Interface mutations in a nanobody designed against an HPt domain

The target is an HPt domain-containing protein from Rhodobacterales.

Target sequence: MNWARVQDLRREVGEDAFSEVVALFLEETESVAQTLRAPSPATPLTPGDLEDLMHFLKGAALNLGFDELARLCQTAEVDARTGTSAEIDITPILNAYDQSKSDLLAGLPRLGAVA

Starting nanobody, numbered sequentially along the chain: QVQLVESGGGMVQPGGSLRLSCAASGFALSDYYNSWVRRAPGKGPEWVSTILRKSGYTSYADSVKGRFTISRDNAKNTLYLQMNSLKPEDTALYYCATRDVDGGGFFIHWGQGTQVTVSS

Modelled complex:
């Protein structure tokens, strides 16, 4: 977790909006994570979809301080774009997301108490 | 000059339908991820749906999945939300927003919102 980035986000959006902005990030990112776990049979993920989804997750991860997730998404985005995407392993990405979300939610109460 | 203008809201009975529109000017929607976010009375913002910028892949919150459809017309530079089987709990101010993965903002363009009211 990049807690310096979390503090910067808090400063950028303001104390009153911070919890709402974090909730929005998590709601949208969780929906994408669920899509990666169980893709719709009616809309299978193409290599182009994967490139776009990895780029999306990378951006969300960087804003939330999920630096390990962002690194994994960057590698997967490049692999999808360059045609090495036939074997993109989603499991490390989902594990990094779950760990980062858990770390964020555990740390947020301490962040407010210390501030 | 960058603008997002929502329209198409209104009052509707439960089970009804509405189609929201979000017209963008000053930038191309297809260069960004586009989302619908809603805020019900006395509640915080709730993410509704996102459409990806290149692939057009769509995602939805569980509370609206199967009832709402996000779409984008790149030639008209307009985002849509087709809302079917509306429920009283869908009553909210609906915003369109765009998201870029670069820089410091989660949502970098927002509209003013359009009100949807679902009541008997």
């Amino acid at each position: 977790m990049n807690w310096a980035r979390v503090q910067d986000l808090r400063r950028e959006v303001g104390e009153d909006a911070f919890s709402e902005v974090v909730a929005l990030f998590l709601e949208e990112t969780e929906s994408v994570a669920q899509t990666l776990r169980a893709p719709s049979p009616a809309t299978p993920l193409t290599p182009g979809d994967l490139e776009d989804l990895m780029h999306f997750l990378k951006g969300a991860a960087l804003n939330l301080g999920f630096d390990e997730l962002a690194r994994l998404c960057q590698t997967a985005e490049v692999d999808a774009r360059t045609g090495t995407s036939a074997e993109i392993d989603i499991t490390p990405i989902l594990n990094a997301y779950d760990q980062s979300k858990s770390d964020l939610l555990a740390g947020l109460p301490r962040l407010g108490a210390v501030a | 000059q960058v603008q997002l203008v929502e329209s198409g809201g209104g009052m509707v009975q439960p089970g009804g339908s509405l189609r929201l529109s979000c017209a963008a000017s000053g930038f191309a929607l297809s260069d960004y991820y586009n989302s619908w976010v809603r805020r019900a009375p006395g509640k915080g913002p709730e993410w509704v749906s996102t459409i990806l910028r290149k692939s057009g892949y769509t995602s939805y919150a569980d509370s609206v999945k199967g009832r709402f459809t996000i779409s984008r017309d790149n030639a008209k530079n307009t985002l849509y939300l087709q809302m079917n089987s509306l429920k009283p709990e869908d009553t909210a101010l609906y915003y369109c927003a765009t998201r870029d993965v670069d820089g410091g903002g989660f949502f970098i363009h927002w509209g003013q919102g359009t009100q949807v009211t679902v009541s008997s």

All structures and outcomes described here are computational predictions, assessed at the binding interface, and none has been measured.

If G103D is made in the starting design, predicted binding to the target stays about the same. Neither glycine nor aspartate at this CDR3 position keeps a lasting contact with the target, which may be why the added charge is tolerated. The mutation is not kept.

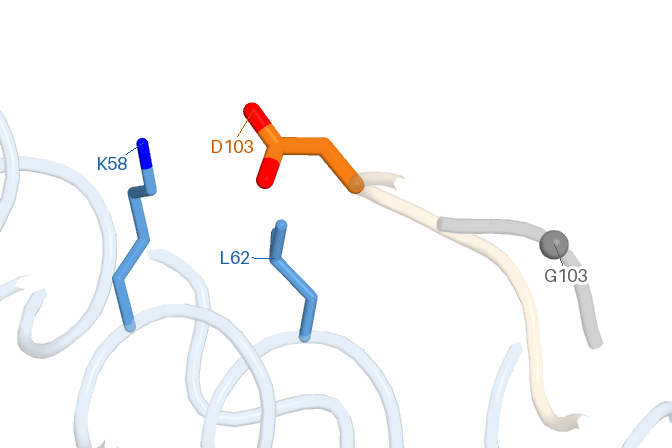
G103D near target K58 and L62, with the old binder laid onto the new pose, the old residue in gray, the new one in orange and target residues in blue. Here and below, any dashes link polar atoms that lie close in one sampled model; a bond that most other predictions lack is treated as absent in the text.

The main point about R99I is that it leaves the modelled interaction essentially unchanged. The CDR3 arginine rests against target F56, whereas isoleucine only grazes target F25 and E28. Binder R53 and D102 gain contacts with target H55, while binder W47 loses its hydrogen bond to target E28. These changes may offset one another, and R99 stays.

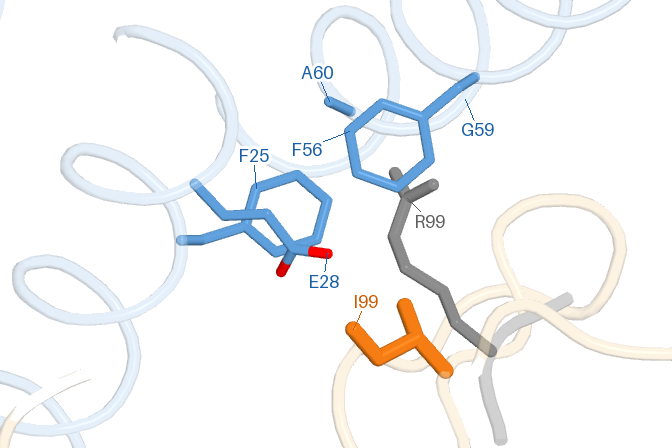
R99I among target F25, E28, F56, G59 and A60.

According to the model, R99G + F106Y probably leaves recognition of the target intact. Within CDR3, glycine gives up the contact with target F56, while tyrosine extends the reach of position 106 from target F25 to V13, V21 and N63 as well. A gain may balance a loss, or both may matter little. The starting design remains the best design so far.

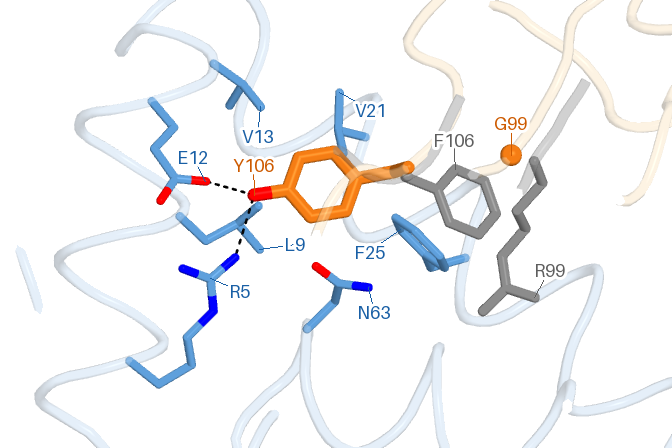
R99G + F106Y with target R5, L9, E12, V13, V21, F25 and N63.

If R99F is made, binding is expected to be poorer. Phenylalanine preserves the contact with target F56 and adds target F25 and E28, so the contacts alone do not explain the decline. One possibility is that a rigid, uncharged ring sits poorly beside the acidic E28, where the smaller isoleucine is tolerated. The mutation is discarded.

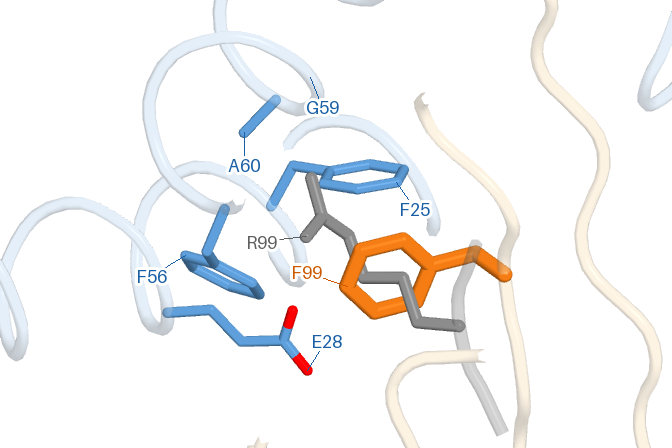
R99F beside target F25, E28, F56, G59 and A60.

Set against the best design so far, the Y57G + F106M variant is predicted to bind more weakly. Beforehand, Y57 in CDR2 lies against target T35, L45 and L53, and binder F106 against target F25. The variant cannot be placed reliably on the target, so its contacts are unknown. Removing a ring from a largely nonpolar patch is a plausible cost, although this variant alone cannot separate the mutations. The pair is not kept.

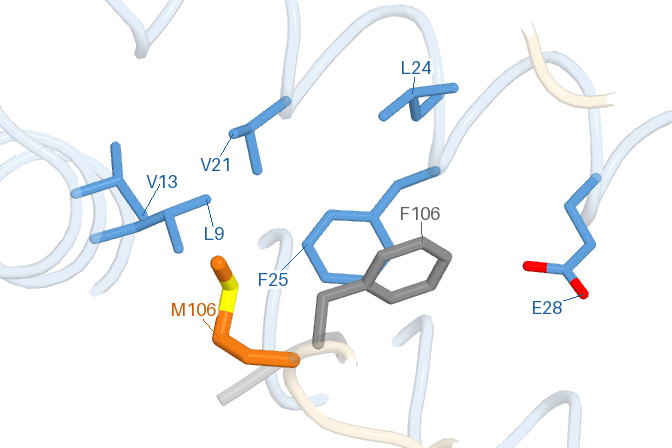
The F106M mutation of this pair, with target L9, V13, V21, L24, F25 and E28.

When V101E is put into the binder, predicted affinity holds. Both valine and glutamate at this CDR3 position merely brush target H55, and the carboxylate finds no salt bridge. The side chain appears to contribute little, and V101 is retained.

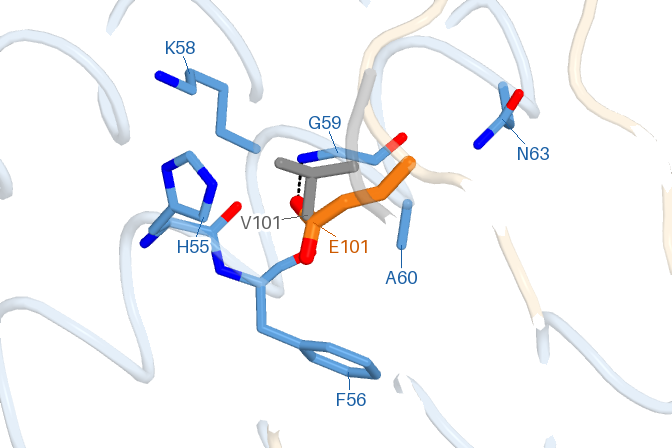
V101E near target H55, F56, K58, G59, A60 and N63.

With L52H + F106I in the binder, computed binding stays level. Histidine in CDR2 meets the same target residues as leucine, namely D52, L53 and F56. Isoleucine at 106 keeps target F25 and adds L9 and N63, while binder W47 loses its hydrogen bond to target E28. The wider reach brings no net benefit in this pairing, and the starting design stands.

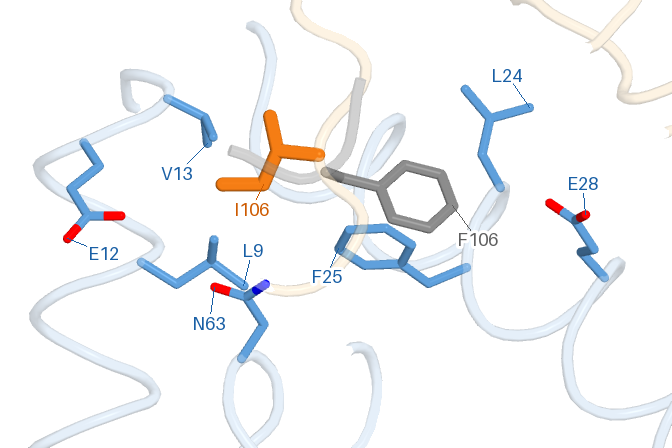
The F106I mutation of this pair, with target L9, E12, V13, L24, F25, E28 and N63.

The notable thing about Y33L + R99Y is that it greatly weakens the predicted interaction. In the starting design, Y33 of CDR1 lies against target H55 and F56 and hydrogen bonds to the target backbone at D52 and F56, with binder R99 also touching F56. No dependable pose emerges for the variant. Leucine cannot make those hydrogen bonds, and tyrosine at 99 resembles the unfavorable phenylalanine, so either mutation could be responsible. Both are dropped.

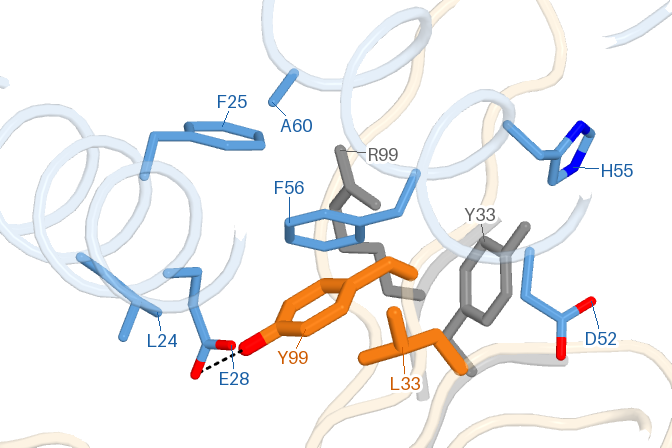
Y33L + R99Y with target L24, F25, E28, D52, H55, F56 and A60.

By the model's account, F106M alone probably enhances recognition of the target. Where phenylalanine touches only target F25, methionine also reaches L9 and N63, and the backbone of binder G103 gains a hydrogen bond to N63. A flexible, nonpolar chain may fit this helical surface better and let CDR3 settle against it. The result also points to Y57G as the harmful part of Y57G + F106M. F106M is carried forward as the best design so far.

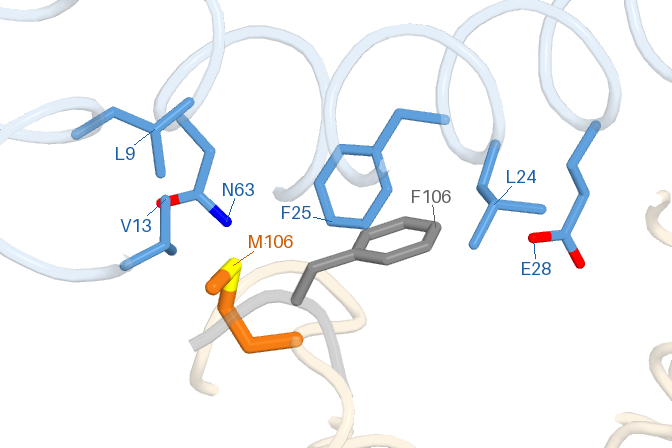
F106M among target L9, V13, L24, F25, E28 and N63.

If L52Y is added to this design, binding is expected to be comparable. Leucine here contacts target D52 and L53, and tyrosine keeps these while also reaching F56. The site evidently has room for a ring, but the extra bulk earns no clear advantage, and the variant is not adopted.

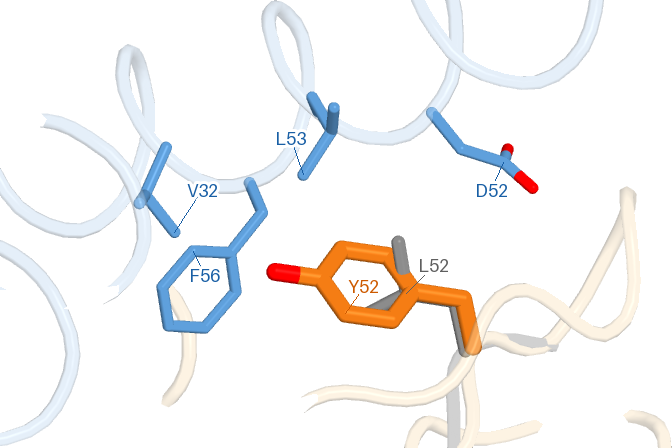
L52Y beside target V32, D52, L53 and F56.

Compared with the best design so far, the D102H + G104Y variant binds more weakly in the model. In CDR3, histidine loses the aspartate's faint contact with target H55. Tyrosine keeps the backbone hydrogen bond from position 104 to target N63 and leans on target R5, L62 and N63, but binder G103 and M106 both lose their hold on N63. The ring may displace its neighbors, though its effect is not isolated. Neither mutation is kept.

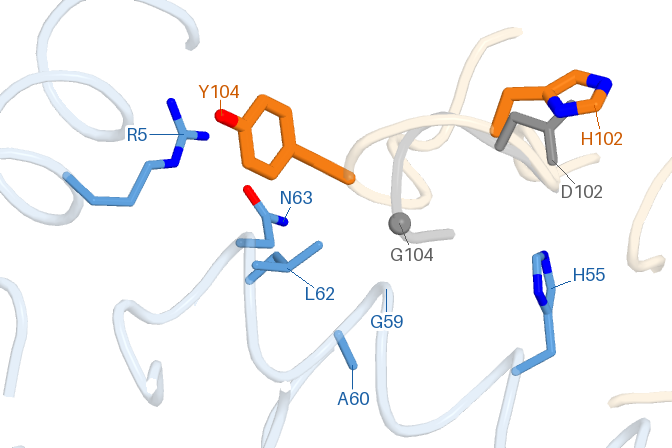
D102H + G104Y with target R5, H55, G59, A60, L62 and N63.

When G103D + F107L is introduced, predicted affinity falls. Binder G103 had offered a backbone hydrogen bond to target N63, and F107, also in CDR3, had rested on target L24. Neither replacement stays in contact, and the backbone hydrogen bonds from binder V101 to target H55 and from binder G104 to target N63 also disappear. This suggests a broader loosening of the loop, and the pair is rejected.

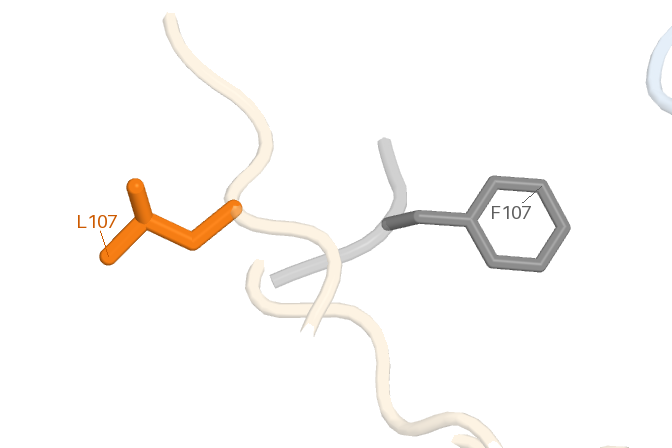
The F107L mutation of this pair, with the old binder laid onto the new pose and no target residue close enough to draw.

If Y57A + V101E is made, modelled binding drops sharply. The original Y57 contacts target L45, D49 and L53, and the backbone of binder V101 hydrogen bonds to target H55, but the variant's placement is too uncertain to assign contacts. Since V101E is neutral in the starting design and Y57G is harmful, loss of the ring is the likelier cause, although V101E is untested alone alongside M106. The F106M design stands.

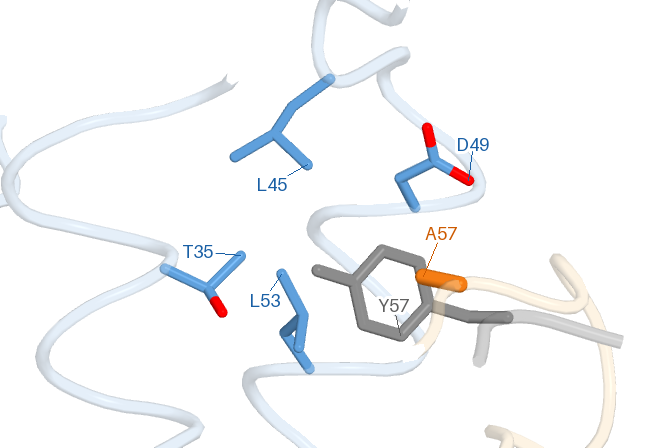
The Y57A mutation of this pair, with target T35, L45, D49 and L53.

What matters about G104Y + M106L is that it weakens the computed interaction. Tyrosine again meets target R5, L62 and N63, but now the backbones at binder positions 103 and 104 both lose their hydrogen bonds to N63. Leucine retains target F25 without methionine's reach to L9 and N63. Either change could disturb the fit around N63, and neither is carried forward.

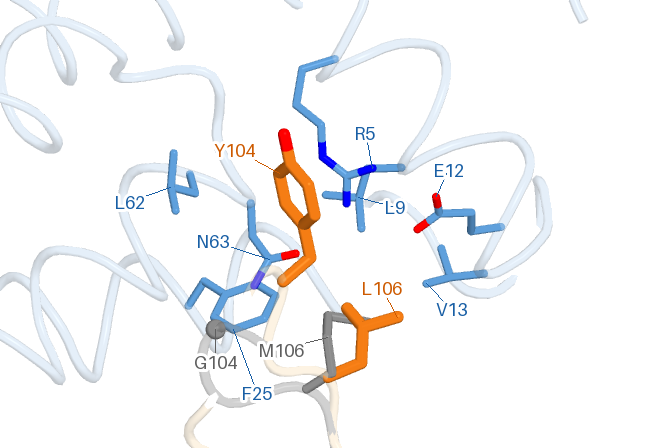
G104Y + M106L with target R5, L9, E12, V13, F25, L62 and N63.

In the model, G103D alone on the F106M background probably impairs recognition of the target. The glycine's backbone hydrogen bond to target N63 is lost, aspartate finds no stable partner, and binder V101 loses its backbone bond to target H55. The same mutation is neutral in the starting design, where G103 makes no such bond, so glycine seems to matter once this part of the loop engages the target. G103 stays.

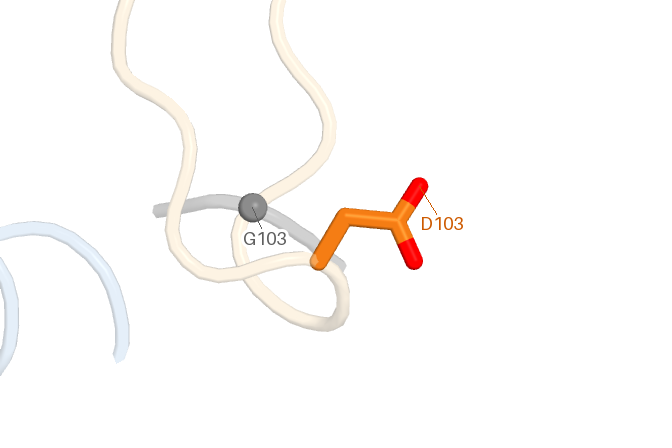
G103D, with no target residue near enough to be shown.

If R53S is made, binding is predicted to be better. Neither arginine nor serine at this CDR2 position contacts the target consistently, so the contacts do not explain the gain. An indirect effect on loop shape or charge is possible. R53S joins F106M in the best design so far.

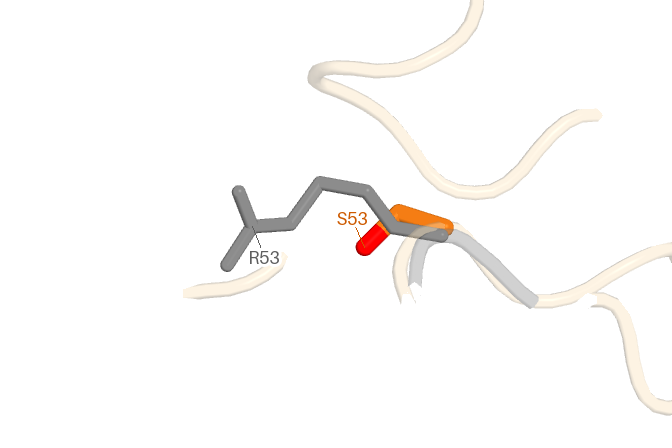
R53S, with no target residue within drawing distance.

Relative to that design, the L52Y + Y57F variant is predicted to bind more tightly. Tyrosine at 52 keeps target L53 and F56, gives up D52 and forms a hydrogen bond to target E28. Phenylalanine at 57 preserves the contacts with target L45, D49 and L53 and adds T35, suggesting that this patch needs the ring but not the hydroxyl. Because L52Y alone is neutral before R53S is added, the gain may come from Y57F or from the combination. Both mutations are kept.

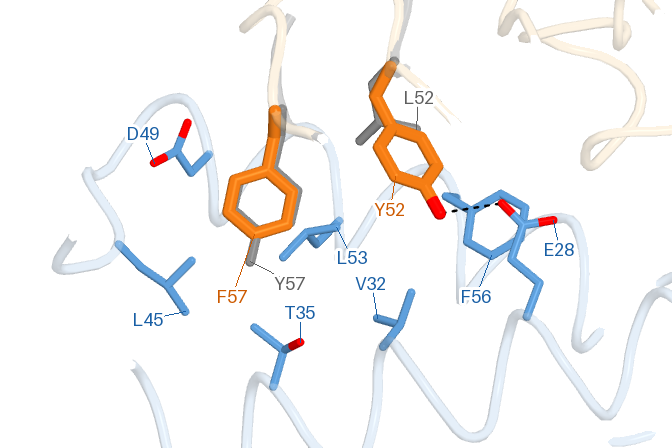
L52Y + Y57F among target E28, V32, T35, L45, D49, L53 and F56.

When Y33W + M106K is put into the binder, predicted affinity falls steeply. Tryptophan keeps the tyrosine's contact with target F56 and adds H55, while binder Y52 loses target L53. Lysine forms a salt bridge with target E12 and still touches N63, but abandons the nonpolar L9 and F25. The charge pair may be poor compensation for that hydrophobic contact, or the larger ring may disturb the fit near F56. Neither mutation is retained.

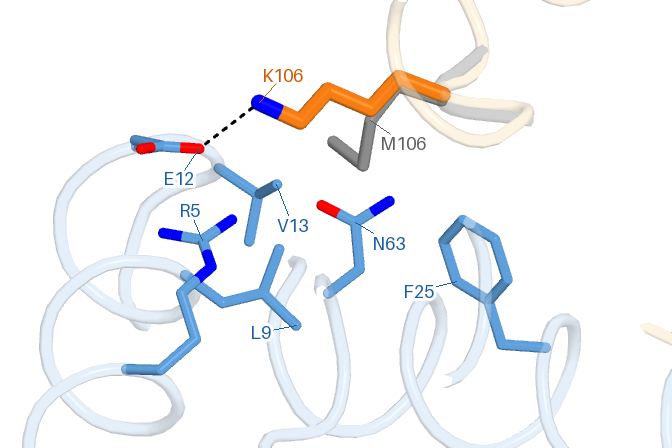
The M106K mutation of this pair, with target R5, L9, E12, V13, F25 and N63.

The best design overall carries L52Y + R53S + Y57F + F106M. It is predicted to bind far better than the starting design, and its interface is modelled with confidence.

Final sequence: QVQLVESGGGMVQPGGSLRLSCAASGFALSDYYNSWVRRAPGKGPEWVSTIYSKSGFTSYADSVKGRFTISRDNAKNTLYLQMNSLKPEDTALYYCATRDVDGGGMFIHWGQGTQVTVSS

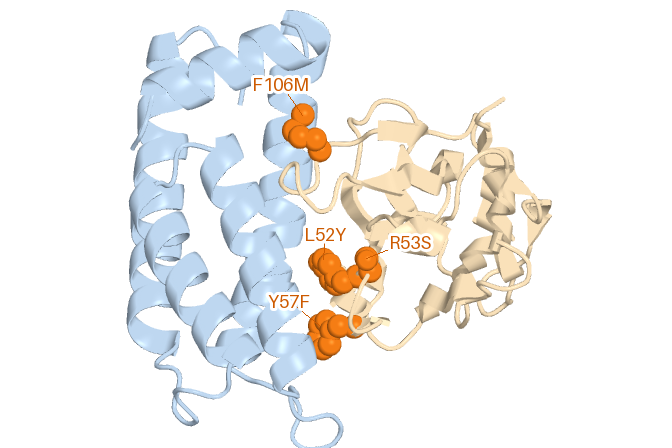
The whole final complex, with the target in pale blue, the binder in pale orange and the side chains that differ from the start as orange spheres.

Against this largely helical site, the predictions favor nonpolar side chains on the hydrophobic patches, with polar partners for the surrounding acidic residues. In CDR2 they favor an aromatic ring at 57 over target T35, L45 and L53, and the best combination pairs phenylalanine there with a tyrosine at 52 that reaches target F56 and E28. Serine is preferred to arginine at 53. Binder K54 pairs with target E51, S55 hydrogen bonds to target D52, and T50 and R99 engage target E28. Binder Y33 covers target F56, while framework residues V37, R39, P45 and W47 line the target from E20 to S31, although these framework positions are never varied.

In CDR3 the predictions favor a flexible, hydrophobic methionine at 106 against target L9, F25 and N63, supported by F107 against target L24 and F25 and by glycines at 103 and 104 whose backbones bond to target N63. They disfavor stripping the ring from 57, placing phenylalanine at 99, and putting aspartate at 103 once that backbone is engaged. On the weaker evidence of paired mutations, they also argue against replacing Y33, adding bulk at 104 or putting a charge at 106, even where the new side chain makes additional contacts.